Biochemist: The target is a DUF3139 domain-containing protein from Flavobacterium: MKKYTLLTLLLVVTCISVLYWQYDYTPFYPVKHVGEEYVVDNIEKQSHPFNENLIKVLDYYNVDFKVCNGVVHVKNQLYANKALMYNYTRKAKDEMWFNDHHFAYYKQN

The starting design is a minibinder of 63 residues: QPREYSRRKEREILLRALGGGAEELEKKLADDDDAPQELVEAVTFINTFLKAFSLIFFIFFLL

Here is the predicted structure of the unmutated complex.
């Protein structure tokens, strides 16, 4: 009985913690695909052209995001999906994607 | 015939994700431009909880 009660409590706390974390926003740092792994790029700098292009990509796919001081933020729920973040990163850097969808592309310096 | 996601197809994908295929489905949906955003988010949500619960059950069995 005591062990079952402990397991139930841990499950409830975990559910609440995951829900709280998932809806919190995090800065969108670029994601690369290296070998079979997805790796977050260095957080030191995100260029203004990258964030402007990323906004158009996220808006096109109807992603919930916000912009703070020129930096795009997405929910932790979404950013945990690194394959998806890699695909948005790739599209934000792909001038052909913007040309195909009739958006202006801001060139990287 | 367009490869649109029907309600039946979405339900099958969600059931498959709950049955242990969530991580594979998450990666597949990430590459699919036609996947509804709500479906992509639901599969990602399921994957996150399955990982969290697997860890809790693993720790519980060590006790």
């Amino acid at each position: 009985m005591k062990k079952y009660t402990l397991l139930t409590l841990l499950l409830v706390v975990t559910c609440i913690s995951v829900l709280y974390w998932q809806y919190d926003y995090t800065p969108f740092y670029p994601v690369k695909h290296v070998g079979e792994e997805y790796v977050v790029d260095n957080i030191e700098k995100q260029s203004h052209p990258f964030n402007e292009n990323l906004i158009k990509v996220l808006d096109y796919y109807n992603v919930d995001f916000k912009v703070c001081n020129g930096v795009v933020h997405v929910k932790n729920q979404l950013y945990a999906n690194k394959a998806l973040m890699y695909n948005y990163t790739r599209k934000a850097k792909d001038e052909m994607w913007f040309n195909d969808h009739h958006f202006a592309y801001y060139k990287q310096n | 015939q367009p490869r649109e996601y029907s309600r039946r197809k979405e339900r099958e994908i969600l059931l498959r994700a709950l049955g242990g295929g969530a991580e594979e489905l998450e990666k597949k949906l990430a590459d699919d431009d036609d996947a509804p955003q709500e479906l992509v988010e639901a599969v990602t949500f399921i994957n996150t909880f399955l990982k969290a619960f697997s860890l809790i059950f693993f720790i519980f069995f060590l006790l």

How does it sit on the target?

Structural biologist: The binder's third helix lays Phe45, Phe49, Phe53, Ile56, Phe57 and Phe60 along the target's largely hydrophobic N-terminal helix. A second patch is more polar. There, binder Ala30 rests against target Ala83 and Leu84, while binder Asp31, Asp33, Gln37 and Thr44 supply hydrogen bonds. The structures, like every rise, fall or lack of change in binding, are computed rather than measured.

Biochemist: What happens with E26Y, F53I and F57V?

Structural biologist: Computed binding goes down sharply. Originally, binder Glu26 touches target Asn81, Phe53 covers target Leu11, Thr14 and Cys15, and Phe57 meets target Leu7. The variant cannot be placed reliably. Shrinking both rings may remove hydrophobic packing, but the new tyrosine could also be responsible.

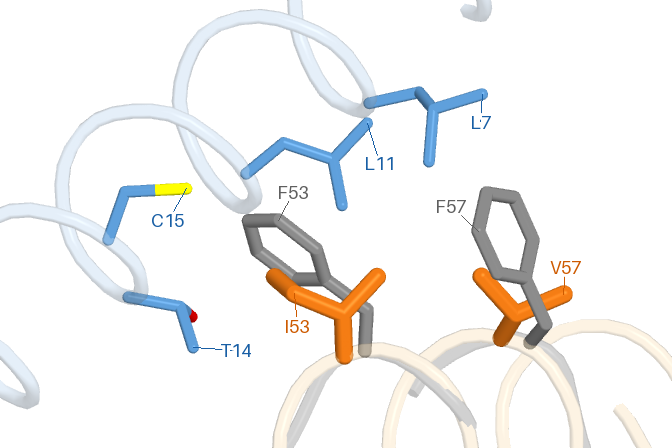
F53I and F57V near target Leu7, Leu11, Thr14 and Cys15, with old side chains gray, new ones orange and target residues blue. In every panel, a dashed line is a polar contact in that particular model; a bond that most other predictions lack is treated as absent in the text.

Biochemist: And D33Y, T44Y and F60W?

Structural biologist: Again computed binding goes far down, leaving the pose uncertain. Binder Asp33, in a loop, starts with a hydrogen bond to target Tyr61 and a salt bridge to target Lys91. Binder Thr44 hydrogen-bonds to target Asn81, and Phe60 lies against target Lys3 and Leu7. Tyrosine cannot replace that salt bridge, and the added bulk may fit poorly.

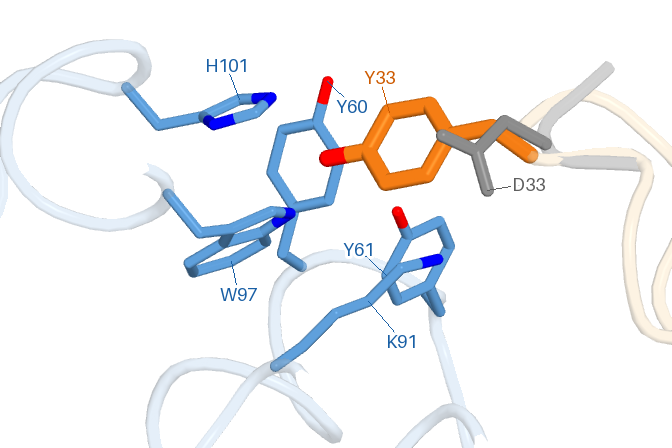
D33Y, laid onto the earlier design's pose, near target Tyr60, Tyr61 and Lys91.

Biochemist: What about N47Y with L55F?

Structural biologist: Computed binding is about the same. Neither of these third-helix positions keeps a steady hold on the target before or after, which probably explains the tolerance.

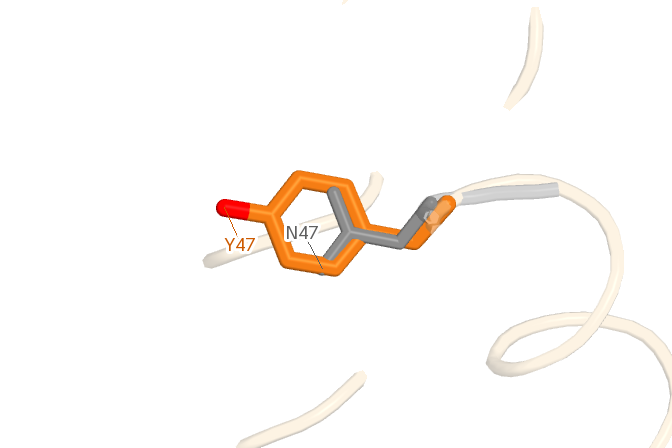
N47Y, with no target residue close enough to draw.

Biochemist: How do K27R and F53Y fare?

Structural biologist: They leave computed binding roughly level. Binder residue 27 only grazes the target either way. Binder Tyr53 keeps target Cys15 but gives up Leu11 and Thr14, so the original ring's full set of contacts seems dispensable here.

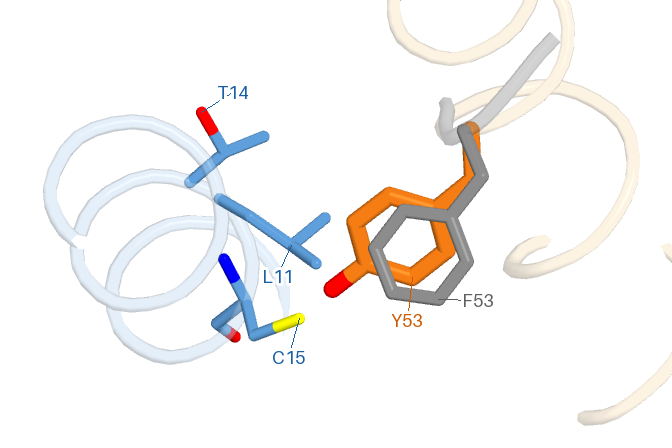
F53Y beside target Leu11, Thr14 and Cys15.

Biochemist: What do R16E, E26L and Q37K do?

Structural biologist: Computed binding goes down steeply, and no dependable pose emerges. Beforehand, binder Arg16 has no stable partner, Glu26 touches target Asn81, and Gln37 hydrogen-bonds to target Tyr88. A lysine near target Val63 and Leu78 may put charge in an oily spot, though its effect is not isolated.

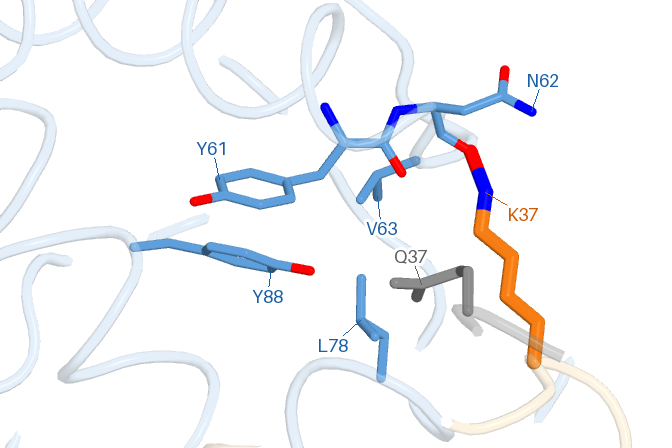
Q37K among target Tyr61, Asn62, Val63, Leu78 and Tyr88.

Biochemist: And the variant with K27M, F45L and F57W?

Structural biologist: Computed binding hardly moves. Binder residue 45 trades target Leu19 and Gln22 for Gln77, residue 57 loses target Leu7, and Met27 stays marginal. The new packing may offset the losses, or those contacts may contribute little.

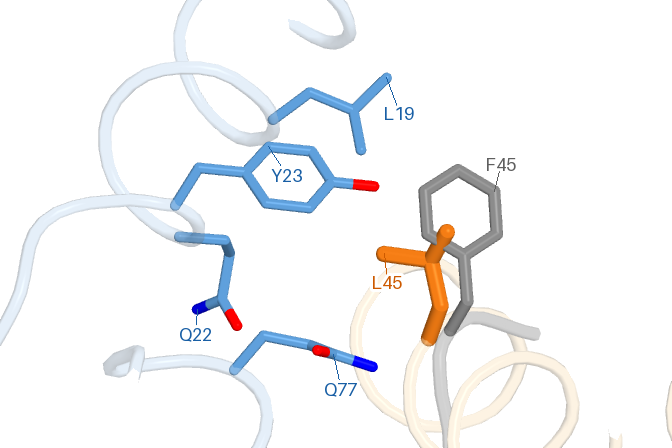
F45L with target Leu19, Gln22, Tyr23 and Gln77.

Biochemist: What comes of F45T, I56W and F60E?

Structural biologist: There is no real change in computed binding. Binder Thr45 replaces the ring's packing with a hydrogen bond to target Gln77, and residue 56 shifts from target Thr14 to Leu10. Binder Glu60 makes no lasting contact and Phe57 leaves target Leu7, suggesting that this end of the helix is forgiving.

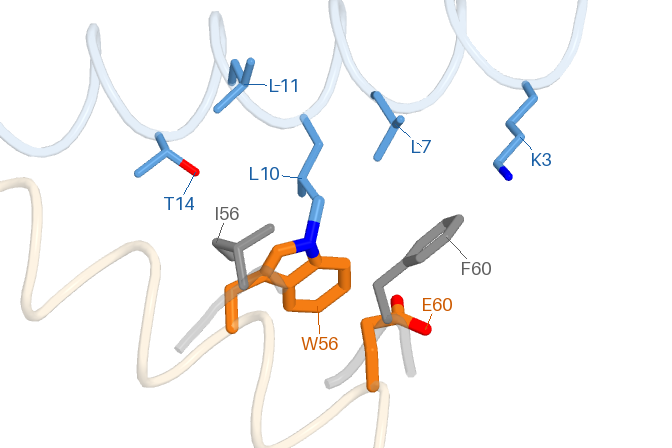
I56W and F60E along target Lys3, Leu7, Leu10, Leu11 and Thr14.

Biochemist: How about D33Q, E41L and F53I?

Structural biologist: Computed binding goes down a long way, with no trustworthy placement. Glutamine lacks the charge that pairs binder Asp33 with target Lys91. Binder Glu41 starts with a backbone hydrogen bond involving target Gln77, and Phe53 with packing on the N-terminal helix. Both variants that replace Asp33 fare badly, but so do both carrying F53I, so the cause stays open.

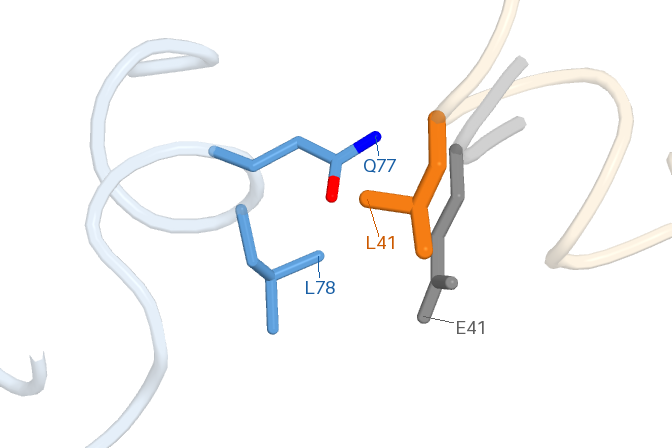
E41L next to target Gln77 and Leu78.

Biochemist: What about A30L and I56M?

Structural biologist: These send computed binding far down, and the pose is unresolved. Binder Ala30, in the second helix, normally nestles against target Ala83 and Leu84 with a backbone hydrogen bond to target Asn87. Leucine may be too large for that close approach. Binder Ile56, on target Thr14, seems the lesser suspect, since an earlier variant tolerates tryptophan there.

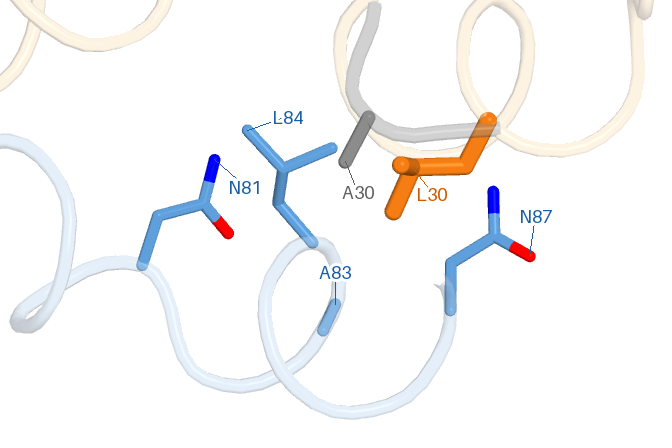
A30L facing target Asn81, Ala83, Leu84 and Asn87.

Biochemist: And A52Q with F57D?

Structural biologist: Computed binding goes down. Binder Gln52 packs against target Val18, which alanine only brushes, but Asp57 loses target Leu7. Farther away, the hydrogen bonds from binder Asp31 and Glu41 to target Asn87 and Gln77 disappear. Other variants shed the Leu7 contact harmlessly, so these wider losses, or a charge beside a hydrophobic helix, are likelier explanations.

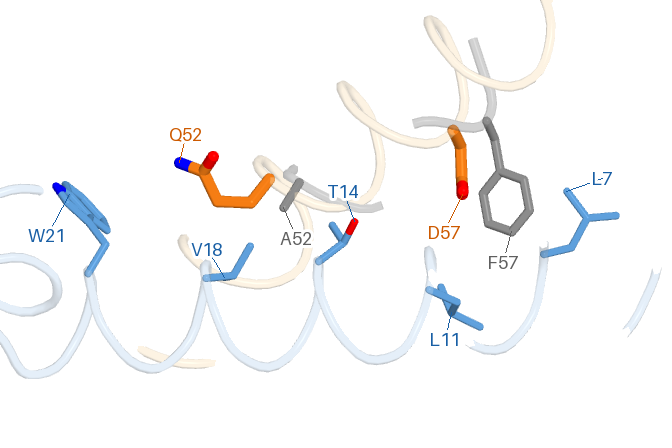
A52Q and F57D along target Leu7, Leu11, Thr14, Val18 and Trp21.

Biochemist: What happens with F45M and F60P?

Structural biologist: Computed binding holds about steady. Binder Met45 only skims target Gln22 and Gln77, Pro60 gives up target Lys3 and Leu7, and binder Phe57 also disengages. Proline disrupts helices, but perhaps costs little so near the chain's end.

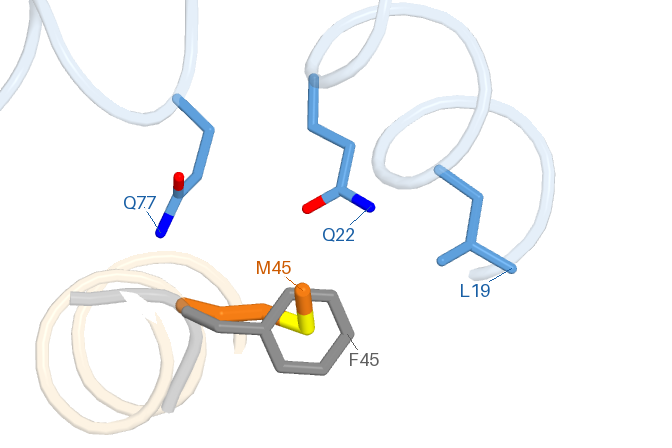
F45M near target Leu19, Gln22 and Gln77.

Biochemist: And G21E, F60L and L63Q?

Structural biologist: Computed binding is essentially unchanged, so the start remains the best design so far. Binder positions 21 and 63 have no regular partners either way. Binder Leu60 just grazes target Leu7 and Leu10, and Phe57 loses its contact, again suggesting that Phe60 is optional.

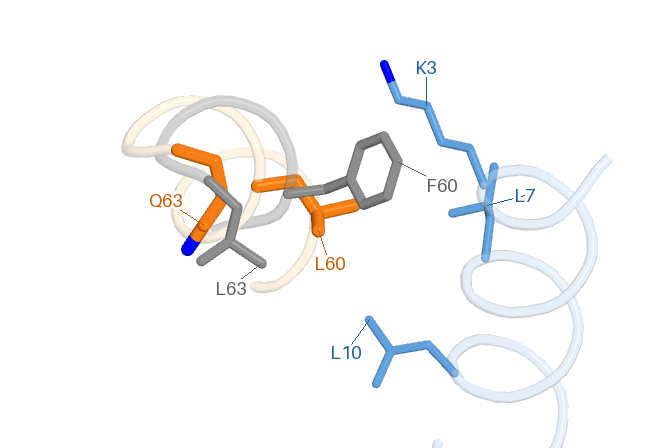
F60L and L63Q with target Lys3, Leu7 and Leu10.

Biochemist: What do E26K, V40I and F49M do?

Structural biologist: Computed binding goes up, and all three edits carry forward in the best design so far. Binder Lys26 still touches target Asn81, Ile40 lightly meets target Leu84, and Met49 keeps target Cys15 and Val18 while releasing Leu19. Binder Ile56 gains target Leu11 as Phe53 loses target Thr14. Flexible methionine may let the helices settle differently, but the contacts do not clearly explain the gain.

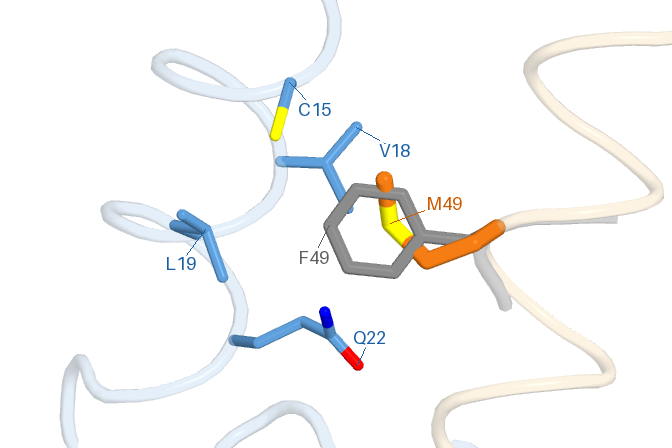
F49M against target Cys15, Val18, Leu19 and Gln22.

Biochemist: On that background, what about E4S, K26M and T48I?

Structural biologist: Computed binding goes up again, making this the best design so far. Binder residue 4 stays unengaged, and Met26 retains target Asn81. In the third helix, residue 48 moves from target Gln22 to Trp21 and Gln77, while binder Lys27 gains target Ala83. Isoleucine against a tryptophan ring is a plausible hydrophobic gain, although the three edits are only seen together.

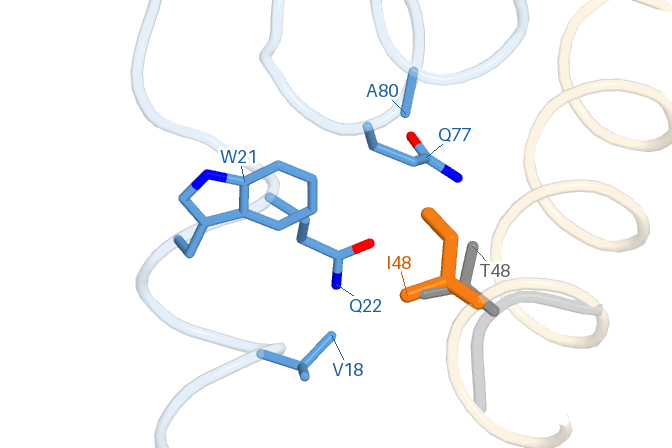
T48I among target Val18, Trp21, Gln22, Gln77 and Ala80.

Biochemist: How do Q37F, A42K and A52P fare?

Structural biologist: With these, computed binding goes down. Binder residue 37 exchanges its hydrogen bond to target Tyr88 for packing against target Asn62, Val63 and Leu78. Binder Lys42 and Pro52 find no steady partners, and Ile48 loses target Trp21. A mid-helix proline could distort the binding face and outweigh the new packing.

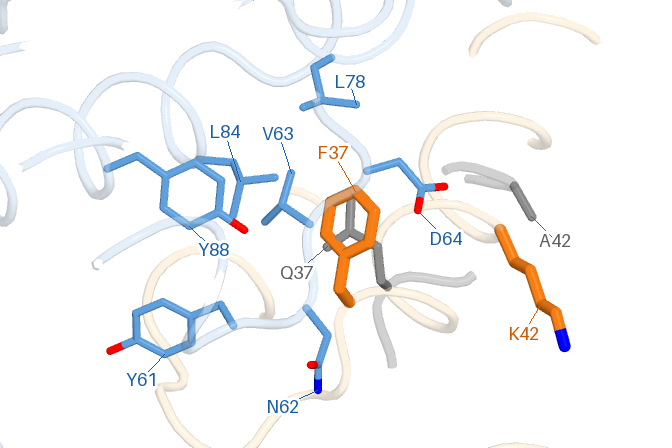
Q37F and A42K with target Asn62, Val63, Asp64, Leu78 and Tyr88.

Biochemist: And A30Q with D31E?

Structural biologist: Computed binding goes down heavily, with no reliable bound arrangement. In the best design so far, binder Asp31 only brushes target Asn87 and Arg90, while Ala30 keeps its close packing and backbone hydrogen bond. Both larger replacements for Ala30 accompany severe losses, which suggests limited room, though neither comes alone.

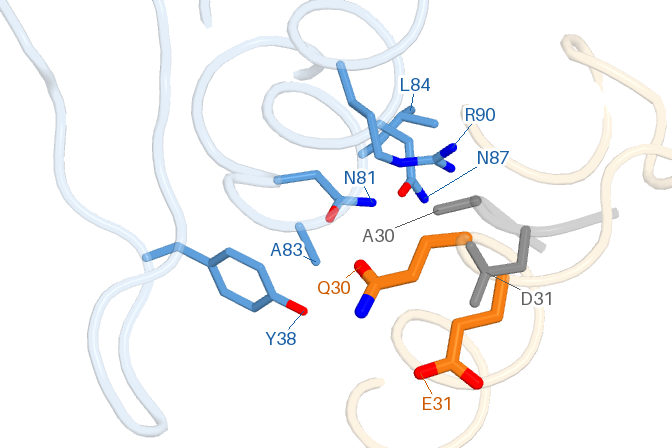
A30Q and D31E near target Ala83, Leu84, Asn87 and Arg90.

Biochemist: What about Q37F with N47H?

Structural biologist: Computed binding goes up, and both edits join the best design so far. Binder Phe37 again swaps the bond to target Tyr88 for packing against Asn62, Val63 and Leu78, while binder residue 47 still has no stable contact. Binder Ile48 adds target Gln22. Binder Glu41 trades its backbone hydrogen bond for a salt bridge to target Lys75, though it also nears the like-charged target Asp64. The ring probably suits this partly hydrophobic patch, which points to A42K or A52P as the earlier liability.

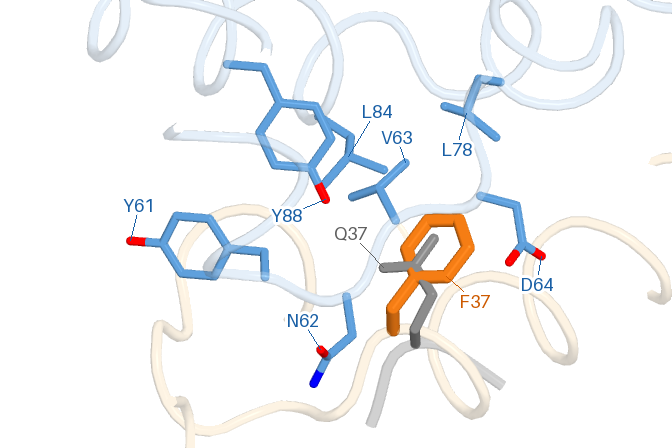
Q37F among target Tyr61, Asn62, Val63, Leu78 and Tyr88.

Biochemist: What comes of P2Y, D31A and I48A?

Structural biologist: Computed binding goes down sharply. Binder residue 2 has no steady partner either way, but Ala31 loses the hydrogen bond that Asp31 now makes to target Asn87. Binder Ala48 gives up target Trp21, Gln22, Gln77 and Ala80, and binder Ile56, Phe57 and Phe60 lose packing too. Ile48 may anchor the helix, although the missing hydrogen bond could share the blame.

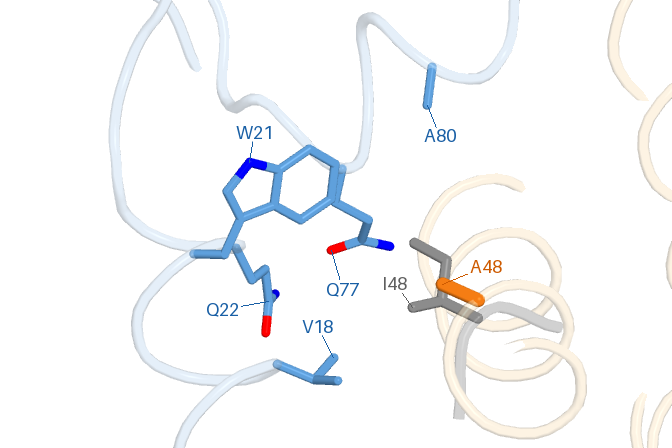
I48A facing target Val18, Trp21, Gln22, Gln77 and Ala80.

Biochemist: And F37L, I48G and F57Y?

Structural biologist: Computed binding goes down, so these edits are dropped. Binder Leu37 retains only target Val63, Gly48 loses the isoleucine's contacts, and Tyr57 leaves target Leu7 and Leu11. The hydrogen bond to target Asn87 and salt bridge to Lys75 also vanish, though binder Glu41 regains its backbone bond and avoids target Asp64. Reduced packing probably hurts, but the milder decline with glycine cautions against blaming the previous one wholly on a smaller residue 48.

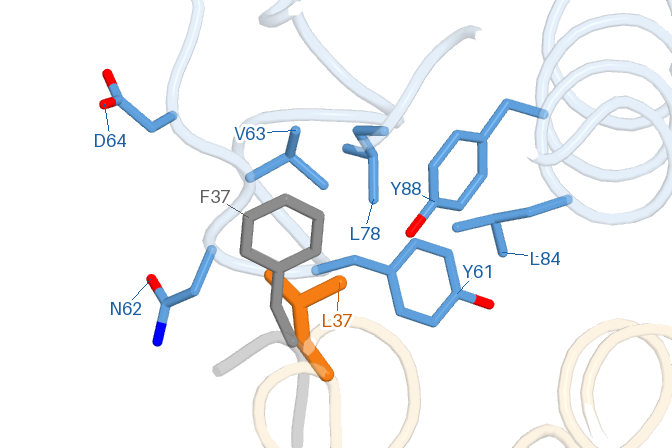
F37L beside target Asn62, Val63, Asp64, Leu78 and Tyr88.

Biochemist: Which design is best overall?

Structural biologist: The one carrying E4S, E26M, Q37F, V40I, N47H, T48I and F49M relative to the start. Its computed binding is far higher, and its interface is confidently predicted.

Its sequence is: QPRSYSRRKEREILLRALGGGAEELMKKLADDDDAPFELIEAVTFIHIMLKAFSLIFFIFFLL

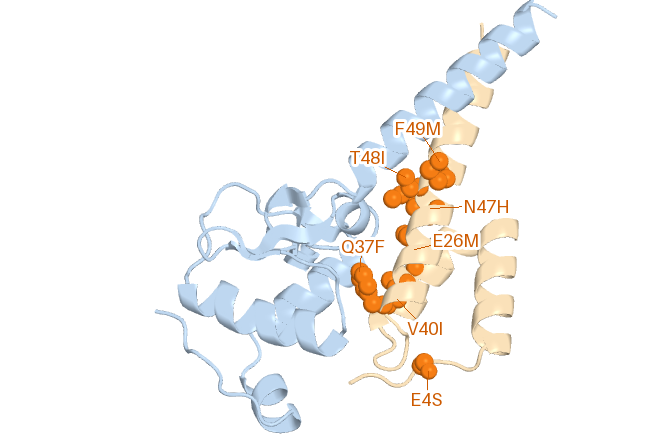
The whole final complex, with the target pale blue, the binder pale orange and side chains that differ from the start as orange spheres.

Biochemist: So what does this target want from a binder?

Structural biologist: The predictions favor substantial hydrophobic side chains at two binder positions: phenylalanine at 37 against target Val63 and Leu78, and isoleucine at 48 spanning target Trp21, Gln22, Gln77 and Ala80. They also favor a small Ala30, an acidic Asp33 beside target Lys91, and hydrogen-bonding Asp31 and Thr44 facing target Asn87 and Asn81. Binder Met49, Phe53 and Ile56 provide a nonpolar face for the target's N-terminal helix, while binder positions 45 and 60 accept varied chemistry.

The predictions argue against bulk at binder position 30, losing the charge at 33, lysine at 37, tiny residues at 48, proline at 52, isoleucine at 53 and aspartate at 57. Because every variant combines edits, each of these preferences remains an inference.